# Changes to a nanobody at an acidic surface of Tessaracoccus aldolase

A surface crowded with carboxylates is difficult to cover, because each buried charge gives up favorable interactions with water. The site considered here, on an aldolase from Tessaracoccus, posed this problem with aspartates and glutamates interspersed among aliphatic residues in helices and loops. All structures and binding outcomes described here came from a model, and none was measured.

The target sequence, possibly a single domain of the enzyme, was: MMVPMPTASAPSGLIVCLDDVTLDDLIGAVEVMVQEGLRTFSLPARHEEVDDIVAIFGARATFGVHGPVSAADVEWLRPWAAFILADVADEDLVHAAADAQVPVWVQAMTPGEVRSALSAGVAGAMLYPADVVGHVMAERLRTLGLAEHVIPRGGIGAFSATEWLKAGAPAACVDSTLLGDALRGGDLGMLRDRCGSFVKVNNDAADRAAKA

The starting binder, a 125-residue nanobody, was: QVQLVESGGGVVQTGDSLMLSCTVSGHTLPILRSGWFRQTPRKQREFVAAIFWKTDITIYGNSVKGRFTVSRDNAKNMVYLRMNSLKPEDTAVYFCAVAVSRSSSRYGLSKFEYWGQGTQVTVSS

Here is the predicted structure of the unmutated complex.
Amino acid sequence: MMVPMPTASAPSGLIVCLDDVTLDDLIGAVEVMVQEGLRTFSLPARHEEVDDIVAIFGARATFGVHGPVSAADVEWLRPWAAFILADVADEDLVHAAADAQVPVWVQAMTPGEVRSALSAGVAGAMLYPADVVGHVMAERLRTLGLAEHVIPRGGIGAFSATEWLKAGAPAACVDSTLLGDALRGGDLGMLRDRCGSFVKVNNDAADRAAKA
Amino acid sequence: QVQLVESGGGVVQTGDSLMLSCTVSGHTLPILRSGWFRQTPRKQREFVAAIFWKTDITIYGNSVKGRFTVSRDNAKNMVYLRMNSLKPEDTAVYFCAVAVSRSSSRYGLSKFEYWGQGTQVTVSS
């Protein structure tokens, strides 16, 4: 196939980054979040149960992958993974992902590293850890013309995610601030309650995109 | 020793409903998930339905979705499969299965540790 994938496959809004836990531990939390309106998730690289997770949720949700991804992984990723949030990206991964038409964001912490990622030929940078860097970085990157190429990841909540999306980030990863202990036996009703502010972040982002 | 005993199979007509039951005994750990599979003489065992006991989340094979319902009764250690709008293509031996461990390495077409002996369901035209 020589035609690029549609841009609708690229991540937008919130990405819920899941821990490396079994299907038995994650299925209830993912079901609650899907019911509440969160539609984009990222699975840890080489999760042993990816086929079952995609079979259960793939019609109602979009999945990507995060972590240590190599070129060798791309062939089995390409049928289901809409995006890759890579720890590192060597030439082989960049080439394989481009051939498979799966966009890659590679880990970065500074504007210089963001520029280096773009020079390597990936879709952009995954800024990590975003909670340590702080949400003020989003406006700094916007001023430098870089924010549209950056997806923040690591411990950020609904407010910080909003600031990143407003600054032009295509998507923002959330994890512990939404999930709490839901993947480790925590109360799913409490997870459902937390979803409200994050769903609002998605809705507001979609409204901004529609106005642009 | 964990034992699974299916019941409720039989001969029915196209369009009929039937309920299969599976009694689980002898397990020392709580049941985490249970499911139903079916097999005809010429085909590989086909996934029919599963239920995760902590959450009551259910999964169905494409050929039965919308017609079959899996459920369970924790107090009785029973698993059920209600089959509505039966077709001749549903004719098979139906197997009940359970898992009691959180093992990640035993995933595949079968996610289950213990299996019943099966019960025949025959749907005539």
């Amino acid at each position: 196939m020589m035609v690029p994938m549609p841009t609708a496959s690229a991540p937008s809004g919130l990405i819920v980054c899941l821990d490396d836990v079994t299907l038995d531990d994650l299925i209830g939390a993912v079901e609650v979040m899907v019911q509440e309106g969160l539609r984009t998730f990222s699975l840890p690289a080489r999760h042993e149960e990816v086929d079952d997770i995609v079979a259960i949720f793939g019609a109602r949700a979009t999945f990507g992958v995060h972590g240590p991804v190599s070129a060798a992984d791309v062939e089995w990723l390409r049928p289901w993974a809409a995006f890759i949030l890579a720890d590192v990206a060597d030439e082989d991964l960049v080439h394989a992902a481009a051939d498979a038409q799966v966009p890659v964001w590679v880990q970065a912490m500074t504007p210089g590293e963001v520029r280096s990622a773009l020079s390597a030929g990936v879709a952009g940078a995954m800024l990590y850890p975003a909670d340590v860097v702080g949400h003020v970085m989003a406006e700094r990157l916007r001023t430098l013309g870089l924010a549209e190429h950056v997806i923040p990841r690591g411990g950020i909540g609904a407010f910080s995610a909003t600031e990143w999306l407003k600054a032009g980030a295509p998507a923002a990863c959330v994890d512990s601030t939404l999930l709490g202990d839901a993947l480790r036996g925590g109360d799913l009703g409490m997870l459902r309650d937390r979803c409200g502010s994050f769903v609002k972040v998605n809705n507001d982002a979609a409204d901004r995109a529609a106005k642009a | 020793q964990v034992q699974l005993v299916e019941s409720g199979g039989g001969v029915v007509q196209t369009g009929d409903s039937l309920m299969l039951s599976c009694t689980v005994s002898g397990h020392t750990l709580p049941i985490l998930r249970s499911g139903w599979f079916r097999q005809t003489p010429r085909k590989q065992r086909e996934f029919v339905a599963a239920i995760f006991w902590k959450t009551d989340i259910t999964i169905y094979g494409n050929s039965v979705k919308g017609r079959f319902t899996v459920s369970r009764d924790n107090a009785k250690n029973m698993v059920y499969l209600r089959m509505n709008s039966l077709k001749p293509e549903d004719t098979a031996v139906y197997f009940c299965a359970v898992a009691v461990s959180r093992s990640s390495s035993r995933y595949g077409l079968s996610k289950f540790e213990y299996w019943g002996q099966g019960t025949q369901v025959t749907v005539s035209s």

Numbering is sequential along each chain and follows no antibody scheme. The starting nanobody could not be placed reliably on the target. It served as the first running best, and each design was made from, and compared with, the running best at that point.

## Lys54Arg

Lys54Arg, in CDR2, was predicted to stabilize the complex. The nanobody now adopted a defined pose, with Arg54 hydrogen bonded to the backbone of target Gly186. The guanidinium group offers more hydrogen-bond donors than lysine's amine, which may have helped. This design became the running best.

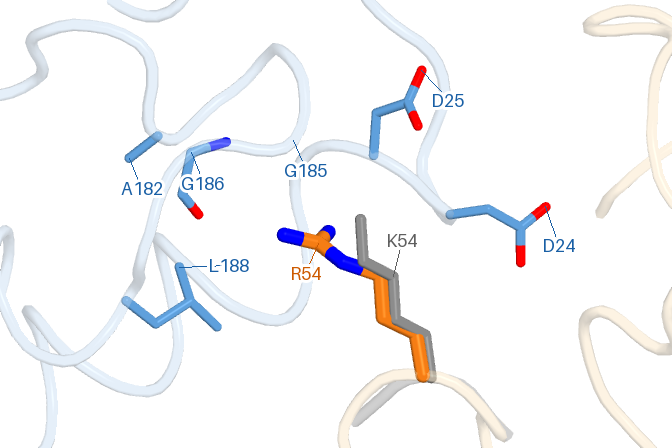
Lys54Arg is shown with the old side chain in gray, the new in orange, and target residues including Asp25, Gly185 and Gly186 in blue. These views use one predicted model apiece and draw its polar contacts as dashes; the text goes by what most predictions agree on, which may be fewer bonds.

## Arg54Tyr + Tyr107Phe

The predicted effect of Arg54Tyr + Tyr107Phe was negative. Arg54 had bonded to target Gly186, and Tyr107 in CDR3 had grazed target Asp24 and Glu49, but the variant had no reliable placement. Removing a cation from an acidic neighborhood was a plausible cause, although the changes were not separated.

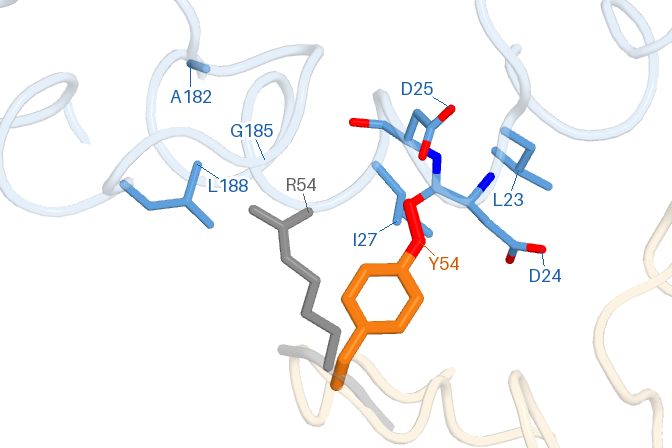
Arg54Tyr is shown near target Asp24, Asp25, Gly185 and Leu188.

## Thr55Ser + Ser104Lys

Thr55Ser + Ser104Lys was predicted to strengthen binding greatly, and both changes were kept. In CDR2, Thr55 had brushed target Gly28 and Leu188, whereas Ser55 brushed Ile27 and Gly28. CDR3 position 104 had no persistent contact in either form, but binder Arg54 gained a salt bridge to target Asp25. The smaller serine may have let CDR2 settle, or the lysine may have added long-range attraction.

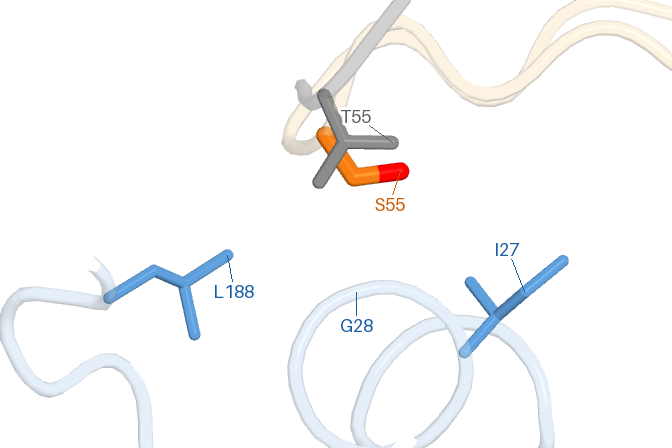
Thr55Ser is shown beside target Ile27, Gly28 and Leu188.

## Arg106Lys + Leu109Ile

The CDR3 pair Arg106Lys + Leu109Ile was predicted to weaken binding. Lys106 failed to reproduce the arginine's salt bridge with target Asp20. Ile109, like leucine, lay against target Asp52 and made a backbone hydrogen bond to it. The lost bridge was the visible difference, though isoleucine's branching could also have carried a cost.

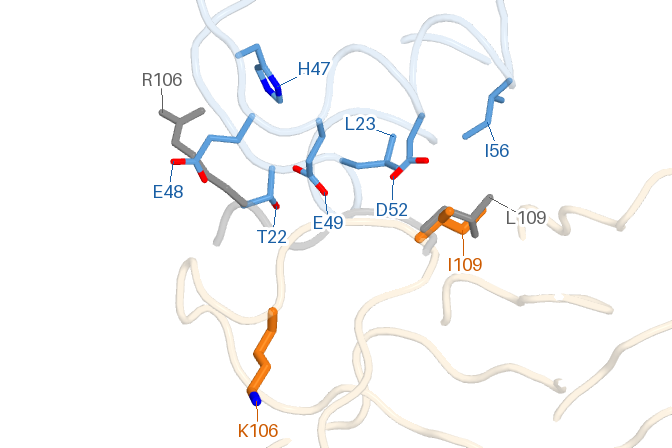
Arg106Lys + Leu109Ile is shown with target Leu23, Glu48, Glu49 and Asp52.

## Arg106Leu + Tyr107Val

Arg106Leu + Tyr107Val left predicted binding essentially unchanged and was not adopted. The bridge to target Asp20 disappeared again, but Val107 rested against target Glu48 and Glu49, where tyrosine had only skimmed Asp24 and Glu49. Either the new packing compensated, or the bridge contributed little.

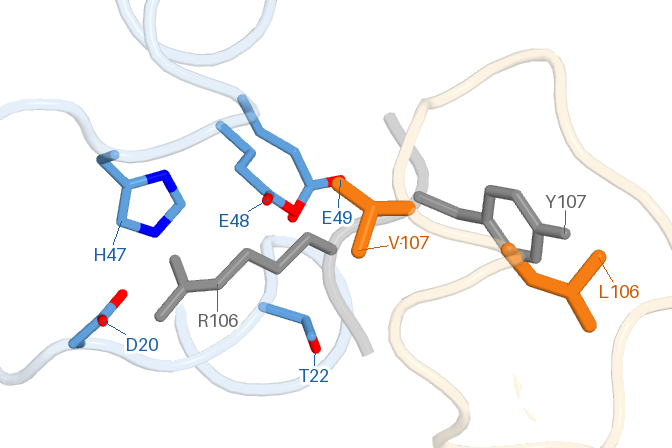
Arg106Leu + Tyr107Val is shown with target Asp20, Glu48 and Glu49.

## Arg33Glu + Ser110Arg

Arg33Glu + Ser110Arg was predicted to destabilize the complex severely. Arg33 in CDR1 had formed a salt bridge with target Asp24, and Ser110 in CDR3 had lightly touched target Asp52. No dependable pose remained. Glutamate would be expected to repel Asp24, although Arg110 may have shared responsibility.

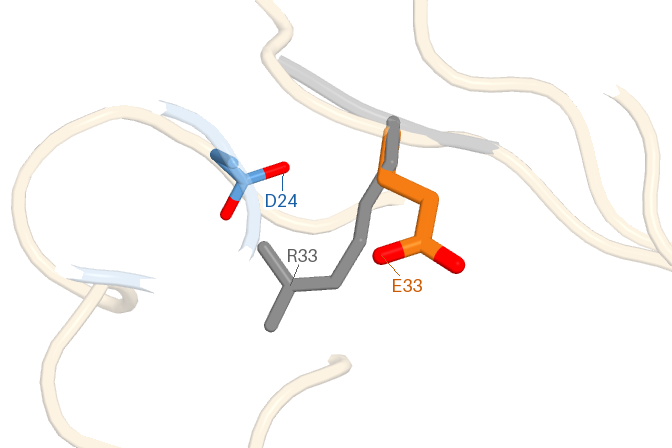
Arg33Glu, overlaid on the earlier pose, is shown with target Asp24.

## Leu109Ile + Ser110Arg

For Leu109Ile + Ser110Arg, the predicted effect was strongly negative. Ile109 retained the packing and backbone hydrogen bond with target Asp52 and also met Leu23, while Arg110 lost serine's marginal contact with Asp52. These contacts did not explain so large a decline. Each change had now appeared twice in unfavorable designs, but never alone.

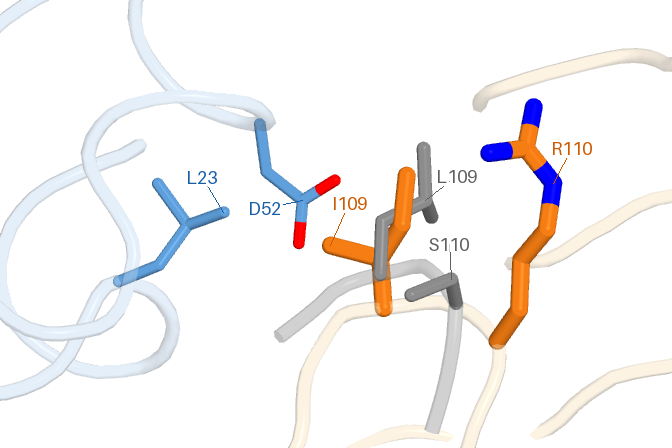
Leu109Ile + Ser110Arg is shown beside target Leu23 and Asp52.

## Arg54Glu

Arg54Glu alone was predicted to weaken binding sharply. The salt bridge to target Asp25 was lost along with any well-defined pose. Charge reversal probably replaced attraction with repulsion. Together with the lysine and tyrosine variants, this suggested that both the charge and the geometry of arginine mattered here.

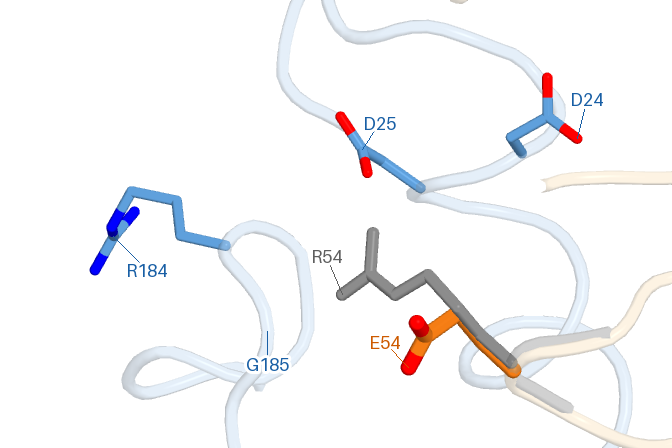
Arg54Glu, overlaid on the earlier pose, is shown with target Asp24, Asp25, Arg184 and Gly185.

## Ile57Val

Ile57Val, in CDR2, was predicted to stabilize the complex and entered the running best. Both side chains lay against target Ile27 and Glu31, so the contacts offered no clear explanation. Valine, one methylene smaller, may have fitted this helical surface more comfortably.

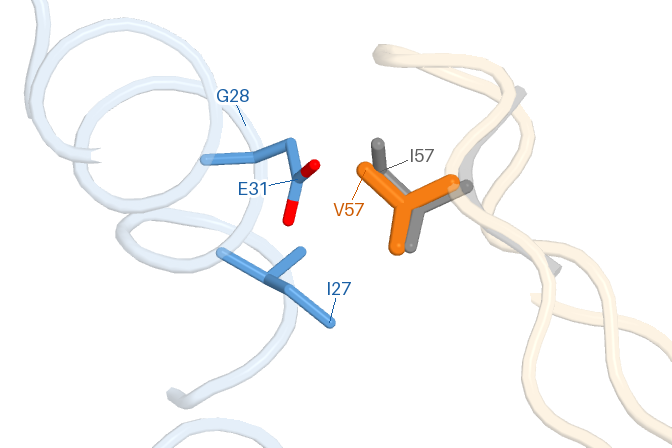
Ile57Val is shown with target Ile27, Gly28 and Glu31.

## Leu32Gln + Ser55Thr

A large destabilization was predicted for Leu32Gln + Ser55Thr. Leu32 in CDR1 had rested on target Asp24, and Ser55 had grazed target Ile27, Gly28 and Leu188. The variant could not be positioned with confidence. Lost nonpolar packing at position 32, the restored methyl group at 55, or both could have been responsible.

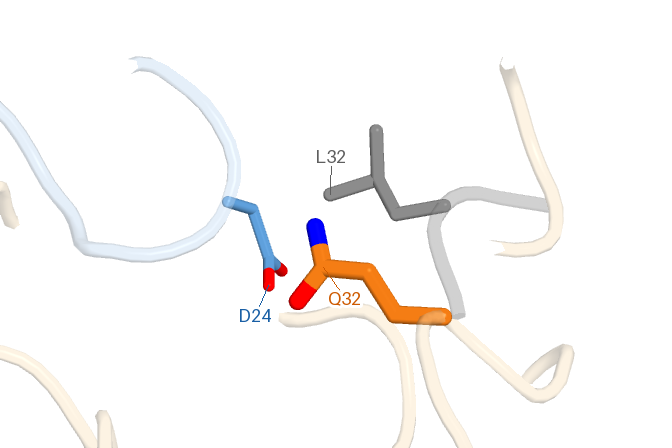
Leu32Gln is shown beside target Asp24.

## Ala99Ile + Ser101Glu

The predicted effect of Ala99Ile + Ser101Glu, in CDR3, was positive, and both were carried forward. Neither original residue had a lasting target contact. Ile99 just reached target Asp24, while Glu101 still had no partner. Elsewhere, binder Arg33 gained packing against target Asp24 and binder Leu109 against target Leu23, although binder Arg106 lost a salt bridge to target Glu48. The benefit may therefore have come indirectly, through adjustment of the loops.

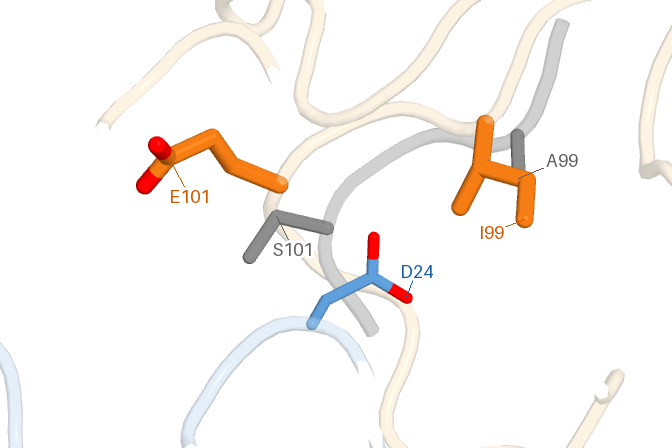
Ala99Ile + Ser101Glu is shown with target Asp24.

## Asp56Gly + Tyr107Leu

Asp56Gly + Tyr107Leu was predicted to weaken binding. CDR2 position 56 did not consistently engage the target before or after, and Leu107 lost tyrosine's faint contact with target Glu49. So small a difference explained little, though glycine may have made CDR2 more flexible and costlier to order.

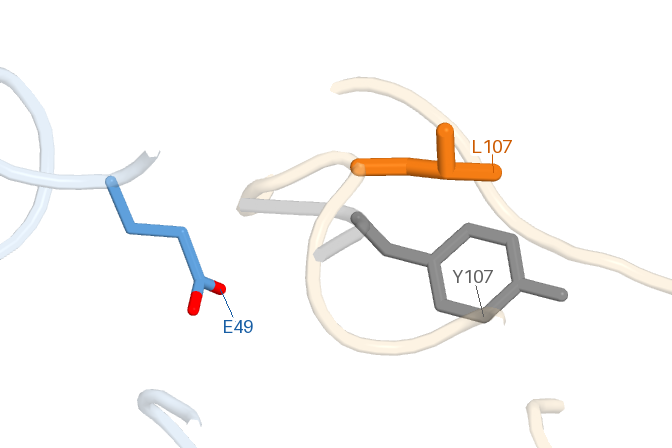
Tyr107Leu is shown near target Glu49.

## Arg33Val

Arg33Val was predicted to destabilize the complex markedly. Arginine had supplied both packing and a salt bridge at target Asp24, and with valine no reliable pose was found. This single change isolated the importance of Arg33: a short, neutral side chain presumably lacked both the reach and the charge required.

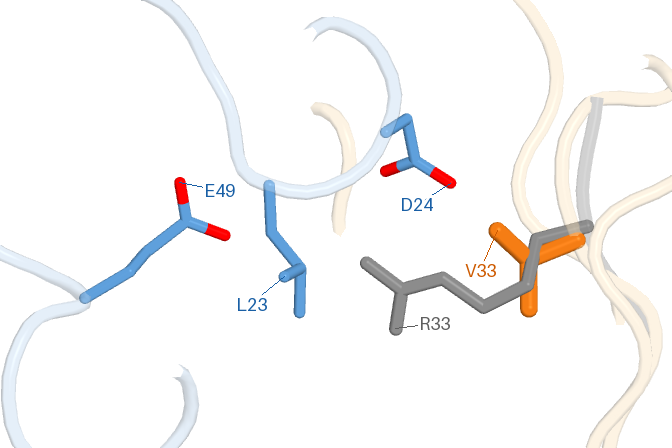
Arg33Val, overlaid on the earlier pose, is shown with target Leu23, Asp24 and Glu49.

## Arg54Glu + Leu109Phe

Arg54Glu + Leu109Phe had a strongly negative predicted effect. Arg54 had paired with target Asp25, and Leu109 had nestled among target Leu23, Asp52 and Ile56, but the variant's placement was uncertain. Because Arg54Glu had already been very damaging alone, little could be inferred about phenylalanine.

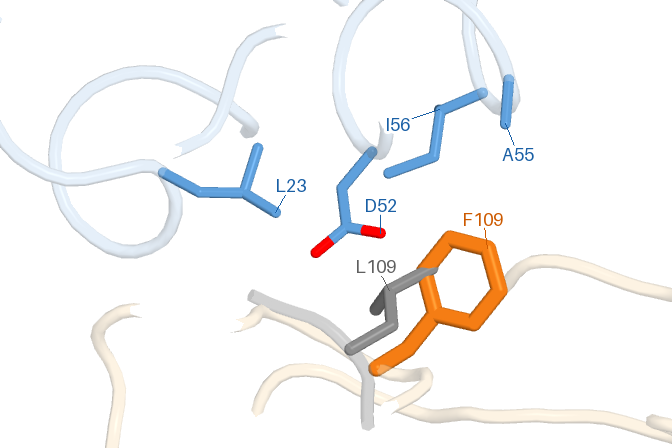
Leu109Phe is shown among target Leu23, Asp52, Ala55 and Ile56.

## Leu32His + Arg33Asn

Leu32His + Arg33Asn was predicted to weaken binding greatly. Both original residues had lain against target Asp24, with Arg33 also pairing with its charge, and their replacement left no credible pose. As with glutamate and valine at position 33, loss of the salt bridge was a likely cause, though histidine may have contributed.

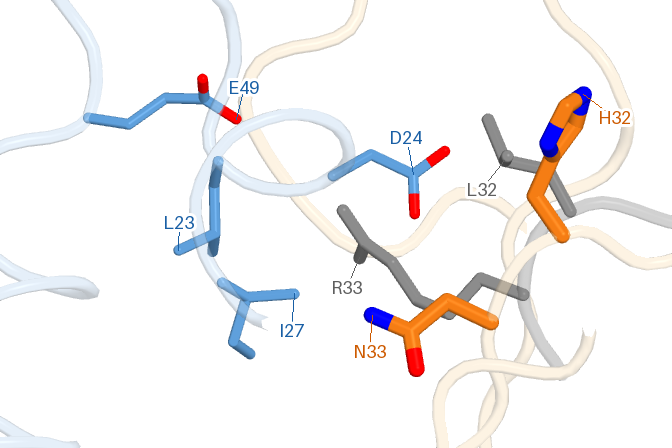
Leu32His + Arg33Asn is shown with target Leu23, Asp24, Ile27 and Glu49.

## Trp53Phe + Arg102Ser

The predicted effect of Trp53Phe + Arg102Ser was roughly neutral, and the running best stood. Neither position 53 in CDR2 nor 102 in CDR3 held a persistent target contact in either design. Apparently, not every arginine mattered, even opposite an acidic surface.

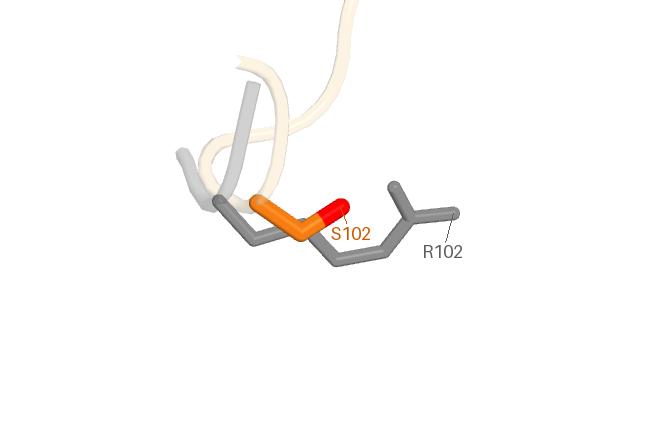
Arg102Ser is shown with no target residue close enough to be drawn.

## Ser55Thr + Leu109Arg

Ser55Thr + Leu109Arg was predicted to destabilize the complex severely. Thr55 pressed on target Ile27, replacing serine's light contacts. Arg109 gave up leucine's contacts with target Leu23, Asp52 and Ile56 for a backbone hydrogen bond to Glu48. The pose shifted: binder Arg33 gained a salt bridge to target Glu49 but lost its packing on Asp24, binder Val57 left target Glu31, and binder Arg106 lost its hydrogen bond to the backbone of target Asp20. A charged group probably suited leucine's partly nonpolar niche poorly, although Thr55 could also have driven the shift.

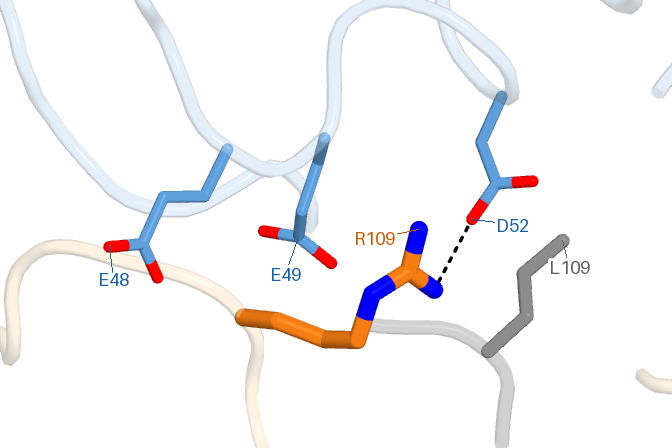
Leu109Arg is shown with target Glu48, Glu49 and Asp52, with the old binder overlaid on the new pose.

## The resulting design and the target's preferences

The best design overall arose with Ala99Ile + Ser101Glu and carried Lys54Arg + Thr55Ser + Ile57Val + Ala99Ile + Ser101Glu + Ser104Lys. It had a confidently modelled interface and was predicted to bind far more strongly than the starting nanobody.

Its sequence was: QVQLVESGGGVVQTGDSLMLSCTVSGHTLPILRSGWFRQTPRKQREFVAAIFWRSDVTIYGNSVKGRFTVSRDNAKNMVYLRMNSLKPEDTAVYFCAVIVERSKSRYGLSKFEYWGQGTQVTVSS

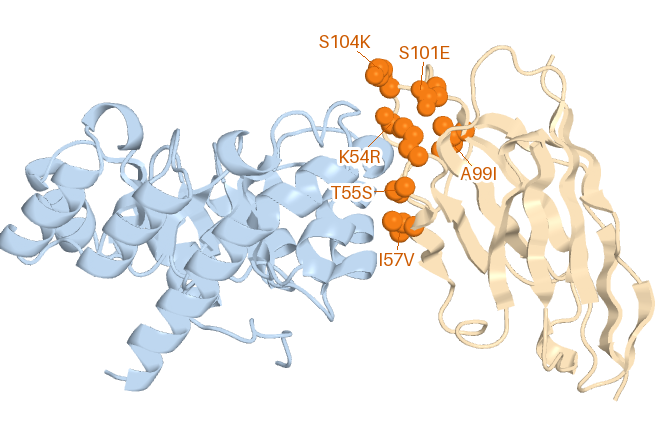
The whole final complex is shown with the target in pale blue, the binder in pale orange, and side chains that differ from the start as orange spheres.

The predictions favored arginines at binder positions 33 and 54, paired with target Asp24 and Asp25 respectively. Nonpolar side chains accompanied them: Leu32 on target Asp24, Phe52 across target Leu23, Asp24 and Ile27, and Ile59 on target Ile27 and Ile56, although Phe52 and Ile59 were never varied. Valine was preferred to isoleucine at 57, and serine appeared preferable to threonine at 55, on the evidence of paired changes only.

In CDR3, the predictions favored keeping Leu109 against target Leu23, Asp52 and Ile56, with backbone hydrogen bonds linking Gly108 and Leu109 to target Glu49 and Asp52. Arg106 bridged to target Asp20 but could be replaced when Tyr107Val accompanied it. The clearest changes to avoid were removing Arg33 and reversing the charge at 54. Polar residues at 32 and arginine at 109 or 110 also looked unfavorable, though none was tested alone.